User: How can a small protein grip a site that mixes nonpolar patches, which favor burial, with basic side chains, which favor water? My target is the transcription regulator PadR N-terminal domain-containing protein from the Terrabacteria group.

Target: MVDREFFLGFIRIHILYHAQNEPIFGAEIARELGRHCYTITAGTLYPLLHRLQAEGYLESFPRVEQGKQRKYYRTTLKGSEMLNECRKQIRELVDEVLG

Starting minibinder: QNFKDKEIKLLDVKKEEYYISFTFKVDDKYGMLFLFGYGAVEYLVADSLKDVEGGSDVDEYHRILSAEELKEVQKKIESLNAEELLIYVLMLFQ

Co-folded model of the target and the binder:
């Protein structure tokens, strides 16, 4: 079975990437992850977002969009630096594992 | 969102190291609430259980508890059952 820890590691990288490009809210993150074949529940996603924010990789702000109240997330400078370190590891893994 | 005169039914509760999550029904709608140990509270409301569990078509609400509110919530965690605790925390948004 796929280990949850591997799964969450990939999801964290995806979140930082998408939130770096444009501020994004929880429901939109869930949809975006689904497009990359990551099925995630709110019970997994929302605690993960809070952890990334507590670690300083995301910041959040409120916004009203189309009559709905949204909490938007954006990747911080610290998060972008971590994402760049992850890119180095991803390139190494691609070379090693995928040849 | 107003919970005062609505029937709230706890459907599930999960206790994790840094948060407690609740899944509940409120009249004809469904909710999920996250109570984080550092005092952040967030909850979701949707028309169906599938939507609230999926997190993709929800209304989102959040607040940060004051030091006094957090202290009281920590006492309630030890003295209330899960459904009573859920109701207590939801009333903090009123």

Expert: It has to cover the former while giving the latter polar partners. Every structure here is modeled, so every binding effect is a prediction.

User: Which way does p.Phe36Ala + p.Asp57Arg + p.Asp59Glu shift the binder's affinity?

Expert: Sharply downward, by prediction, with no reliable docking. Strand residue Phe36 rests against target Pro47 and His50, which alanine may be too short to reach. Arg57 also puts positive charge near target Lys68, so the cause is uncertain.

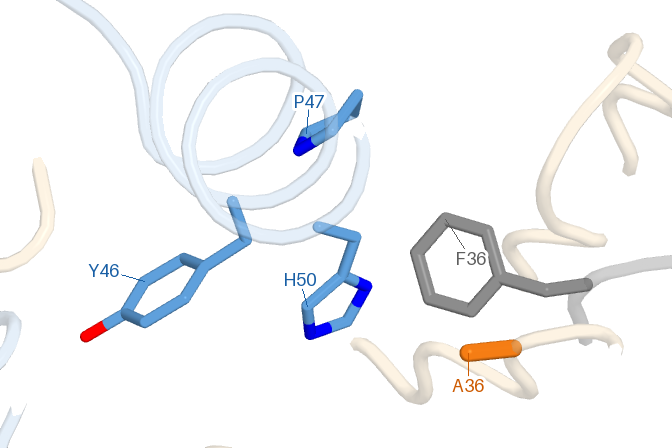
p.Phe36Ala beside target Tyr46, Pro47 and His50, with the old side chain gray, the new one orange and target residues blue. Only one of the repeated predictions is pictured each time, with dashes for its possible hydrogen bonds; some don't hold up in repeat predictions, and the text doesn't count them.

User: True or false: p.Glu42Asp + p.Gly55Ile + p.His62Pro weakens binding.

Expert: False; predicted binding improves, making this the incumbent, our best design so far. Loop residue Gly55 only grazes the target, whereas isoleucine nestles against its Ala27, Ala30, Thr41, Ala42, Leu45 and Tyr46. Asp42 and Pro62 retain contact with target Lys71, though hydrogen bonds to target His50 disappear. Filling the nonpolar patch plausibly helps, but no substitution is isolated.

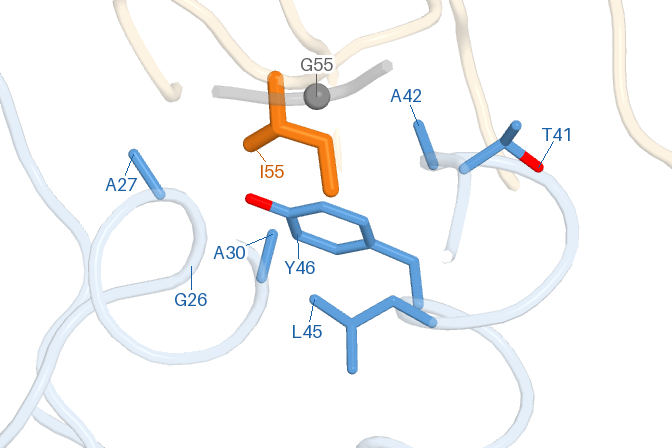
p.Gly55Ile among target Ala27, Ala30, Thr41, Ala42, Leu45 and Tyr46.

User: Does p.Val58Pro outperform that incumbent?

Expert: No, it is predicted to do far worse, with no dependable pose. Loop residue Val58 only skims target Lys68 and Arg70, so its contacts explain little.

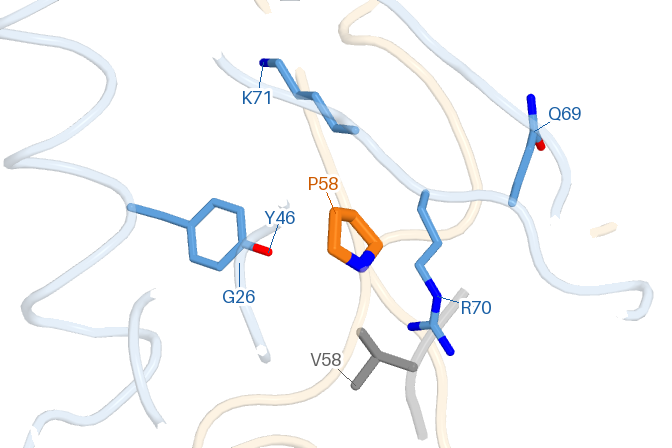
p.Val58Pro, overlaid on the earlier pose, near target Gln69, Arg70 and Lys71.

User: Where does p.Phe34Leu + p.Asp57Glu + p.Glu60Gln send affinity?

Expert: Predicted affinity plunges, and the complex is uncertain. In the incumbent, Phe34 covers target Ala42, Gly43, Tyr46 and Pro47, Asp57 pairs with target Lys68, and Glu60 hydrogen-bonds to target Tyr46 and nearby backbone. Changing shape, reach or charge could disturb any of these.

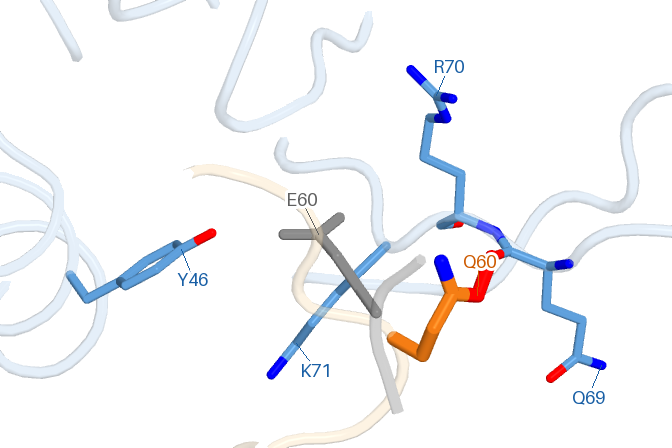
p.Glu60Gln beside target Tyr46, Gln69, Arg70 and Lys71.

User: True or false: p.Phe34Gln + p.Ala40Met binds less well than the incumbent.

Expert: True; predicted binding is far weaker, without a credible pose. Polar glutamine probably replaces the flat ring poorly, though methionine might also crowd target His50.

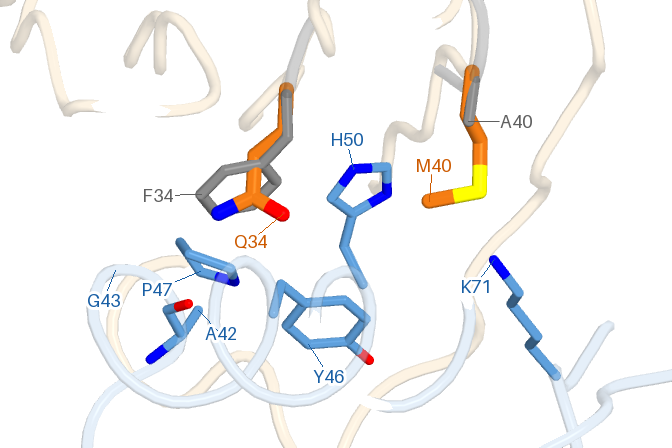
p.Phe34Gln + p.Ala40Met, overlaid on the earlier pose, near target Tyr46, Pro47 and His50.

User: Does p.Asp59His beat the incumbent?

Expert: No, they are predicted to perform alike, so the incumbent stays. This strand position trades a salt bridge for packing against the same target residue, Lys68, suggesting the charge pair is dispensable.

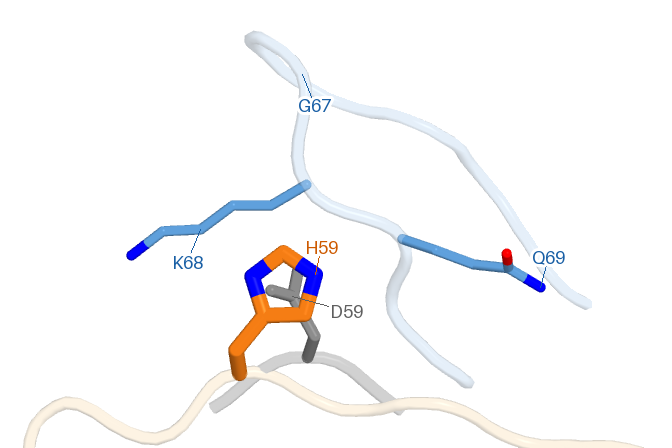
p.Asp59His beside target Gly67, Lys68 and Gln69.

User: Which direction for p.Tyr19Asp?

Expert: Steeply downward in predicted affinity, with no convincing complex. Strand residue Tyr19 lies against target Pro47. Aromatic rings pair well with proline, and a short, charged side chain likely cannot provide that cover.

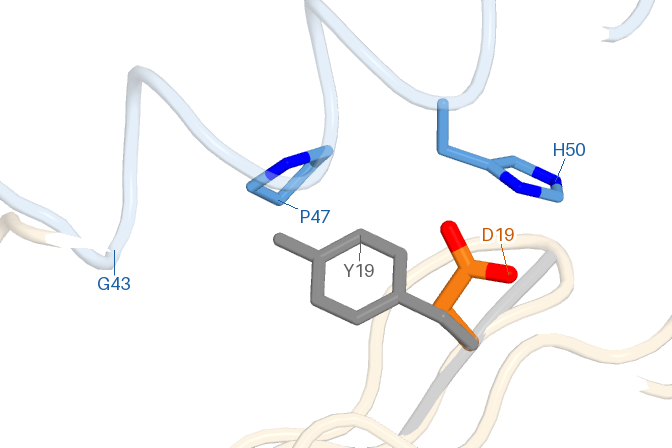
p.Tyr19Asp, overlaid on the earlier pose, near target Gly43, Pro47 and His50.

User: True or false: p.Glu7Asp + p.Tyr18Asp costs affinity.

Expert: False; predicted affinity rises, and this candidate takes over. Neither loop position starts with a steady target contact. Asp7 still has none, but Asp18 forms a salt bridge with target Arg51, the likelier contributor.

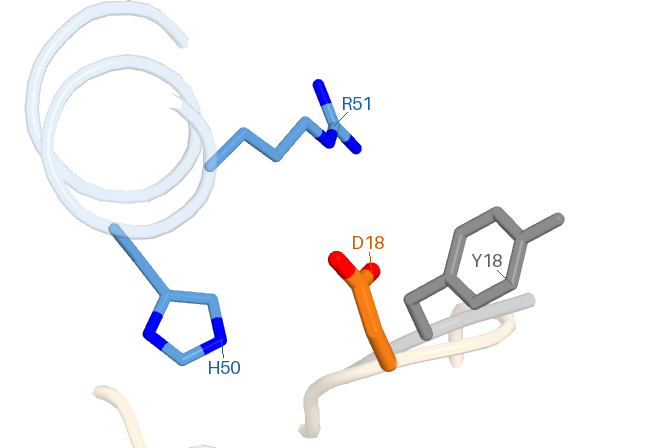
p.Tyr18Asp near target His50 and Arg51.

User: Does p.Tyr38Asp outperform the new incumbent?

Expert: Yes, it is predicted to bind better and is carried forward. Loop residue Tyr38 merely leans on target His50. Aspartate keeps that contact and adds a hydrogen bond, which probably suits the polar imidazole better.

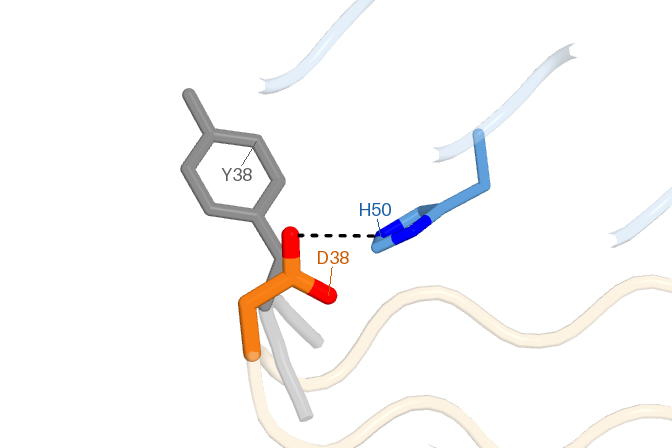
p.Tyr38Asp beside target His50.

User: How does affinity move with p.Glu53Leu + p.Pro62Ala?

Expert: In neither direction, by prediction, so the incumbent remains. Helix position 53 bonds to target Ala42 through its backbone, which leucine preserves. Alanine touches target Lys71 as proline does.

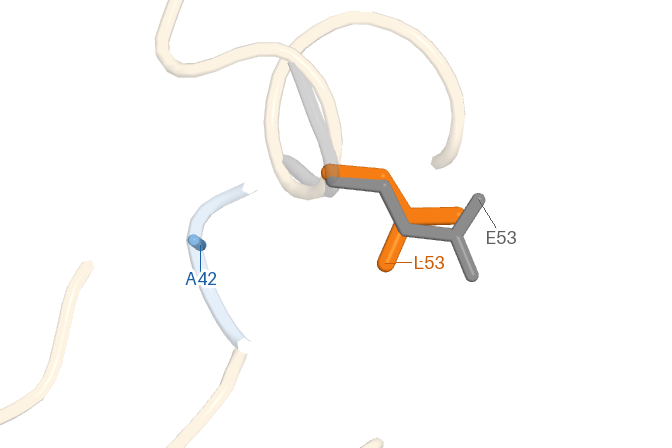
p.Glu53Leu beside target Ala42.

User: True or false: p.Leu44Lys + p.Ile55Phe falls short of the incumbent.

Expert: True, by a wide predicted margin. Lys44 still meets target Tyr46, and Phe55 covers isoleucine's patch plus target Gly26, but binder Phe34 loses target Ala42. A partly buried charge or an oversized ring may be responsible; the contacts do not settle it.

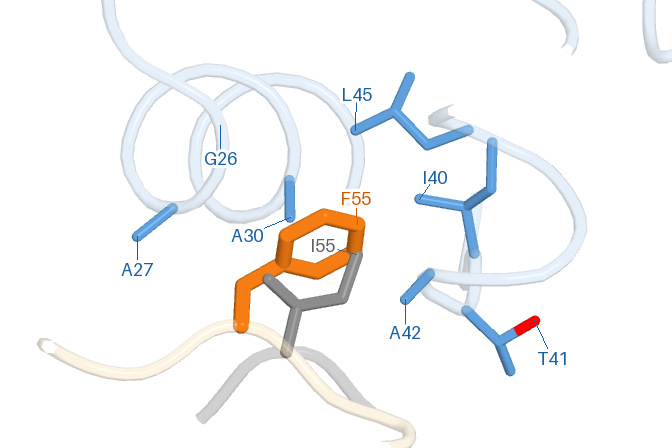
p.Ile55Phe among target Gly26, Ala27, Ala30, Ala42 and Leu45.

User: Is p.Asp59Glu alone better than the incumbent?

Expert: No, predicted binding is similar, and Asp59 stays. The longer acid loses the salt bridge to target Lys68 without a steady replacement, again suggesting that pair contributes little.

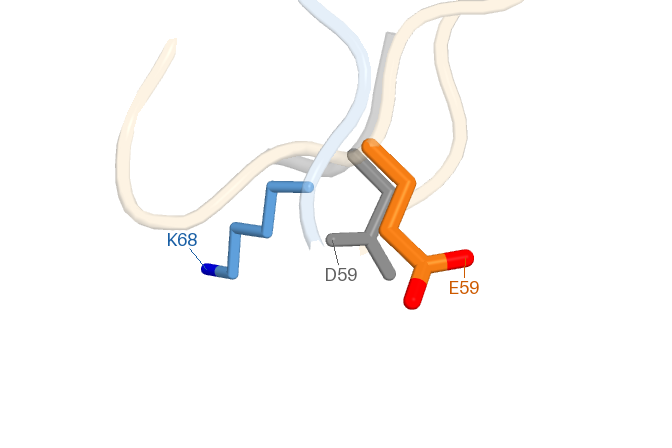
p.Asp59Glu near target Lys68.

User: Which way does p.Asp18Asn + p.Phe34Leu + p.Glu60Leu push affinity?

Expert: Far downward, in the prediction. Leu34 reaches target Tyr46 and Pro47 but misses Ala42 and Gly43. Leu60 touches target Tyr46 but cannot hydrogen-bond to its hydroxyl, and Asn18 loses a faint contact with target Arg51. Each loss could contribute.

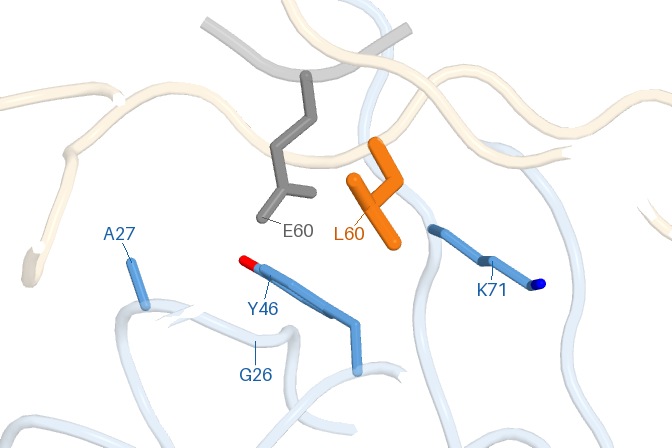
p.Glu60Leu near target Gly26, Ala27, Tyr46 and Lys71.

User: True or false: p.Val58Pro weakens the current incumbent.

Expert: False; here predicted binding improves, and the candidate becomes the incumbent. Proline itself hardly meets the target, but binder Ile55 gains target Gly26, while binder Asp57 gains target Ala27 and a backbone hydrogen bond to Lys68. Proline may shape the loop favorably. The same substitution fares badly before Asp7, Asp18 and Asp38 arrive, so context appears to matter, for reasons the contacts leave unclear.

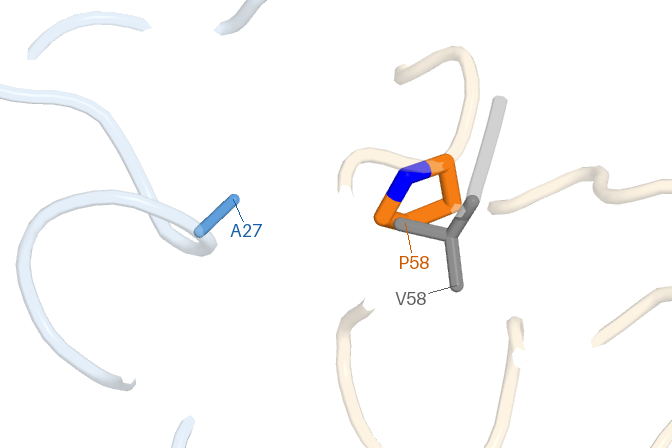
p.Val58Pro near target Ala27.

User: Does p.Phe34Tyr + p.Asp38Leu + p.Glu53Ile outperform it?

Expert: No, it is predicted to underperform badly, with no trustworthy placement. Leu38 cannot make aspartate's hydrogen bond to target His50, and Tyr34 may force a hydroxyl into a snug contact. Position 53 tolerates leucine, though isoleucine suits helices less well.

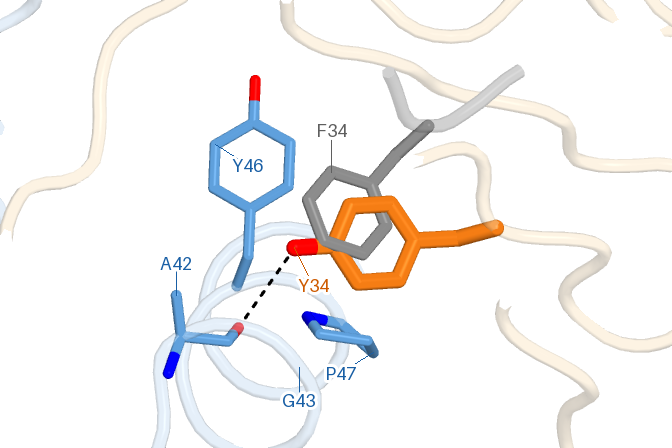
p.Phe34Tyr beside target Ala42, Gly43, Tyr46 and Pro47.

User: What direction does p.Phe34Gln + p.Asp59Ser + p.Pro62Trp take affinity?

Expert: Downward; predicted affinity drops. Gln34 retains only target Pro47, and Ser59 gives up its hold on target Lys68 and Gln69. Trp62 spreads across target Pro62, Gln69, Arg70 and Lys71, apparently without compensating.

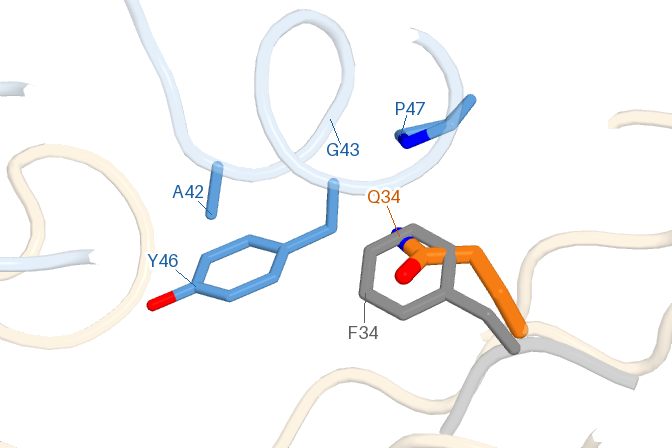
p.Phe34Gln beside target Ala42, Gly43, Tyr46 and Pro47.

User: True or false: p.Phe34Leu + p.Asp38Asn + p.Glu53Gln binds less well than the incumbent.

Expert: True; predicted binding is far poorer, and no pose is reliable. Leucine probably leaves part of phenylalanine's patch bare, while neutral Asn38 may hold target His50 less firmly. Gln53 could still make its backbone bond.

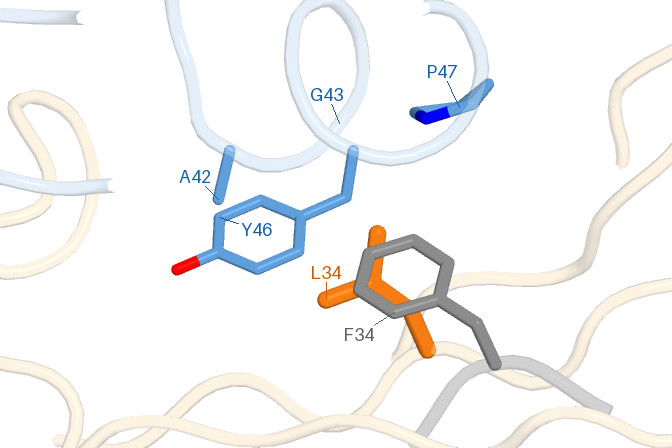
p.Phe34Leu beside target Ala42, Gly43, Tyr46 and Pro47.

User: Which design comes out best, and what does this target want?

Expert: The best carries p.Glu7Asp + p.Tyr18Asp + p.Tyr38Asp + p.Glu42Asp + p.Gly55Ile + p.Val58Pro + p.His62Pro. It is predicted to bind far better than the start, with a confidently modeled interface.

Final sequence: QNFKDKDIKLLDVKKEEDYISFTFKVDDKYGMLFLFGDGAVDYLVADSLKDVEGISDPDEYPRILSAEELKEVQKKIESLNAEELLIYVLMLFQ

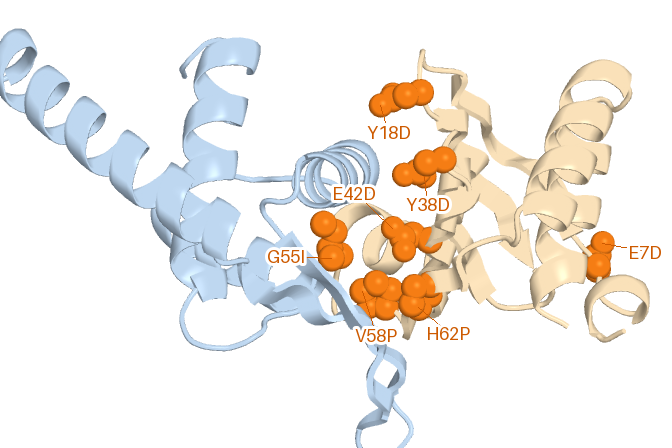
The final complex, with the target pale blue, the binder pale orange and side chains that differ from the start as orange spheres.

The predictions favor a nonpolar center: binder rings Tyr19, Phe34 and Phe36 around target Pro47, Leu44 against target Tyr46, and Ile55 in the patch by target Ala27 and Leu45. Around it they favor acids: Asp38 for target His50, Asp42 for Lys71, Asp57 for Arg70, Glu60 for Tyr46, and possibly Asp18, whose contact with Arg51 does not persist. Proline at binder position 58 helps only in the later background, while positions 53, 59 and 62 tolerate some change.

They argue against putting aspartate at binder position 19, pairing lysine at 44 with phenylalanine at 55, or replacing Phe34. Every candidate lacking that phenylalanine is predicted to bind less well, although each carries other substitutions too.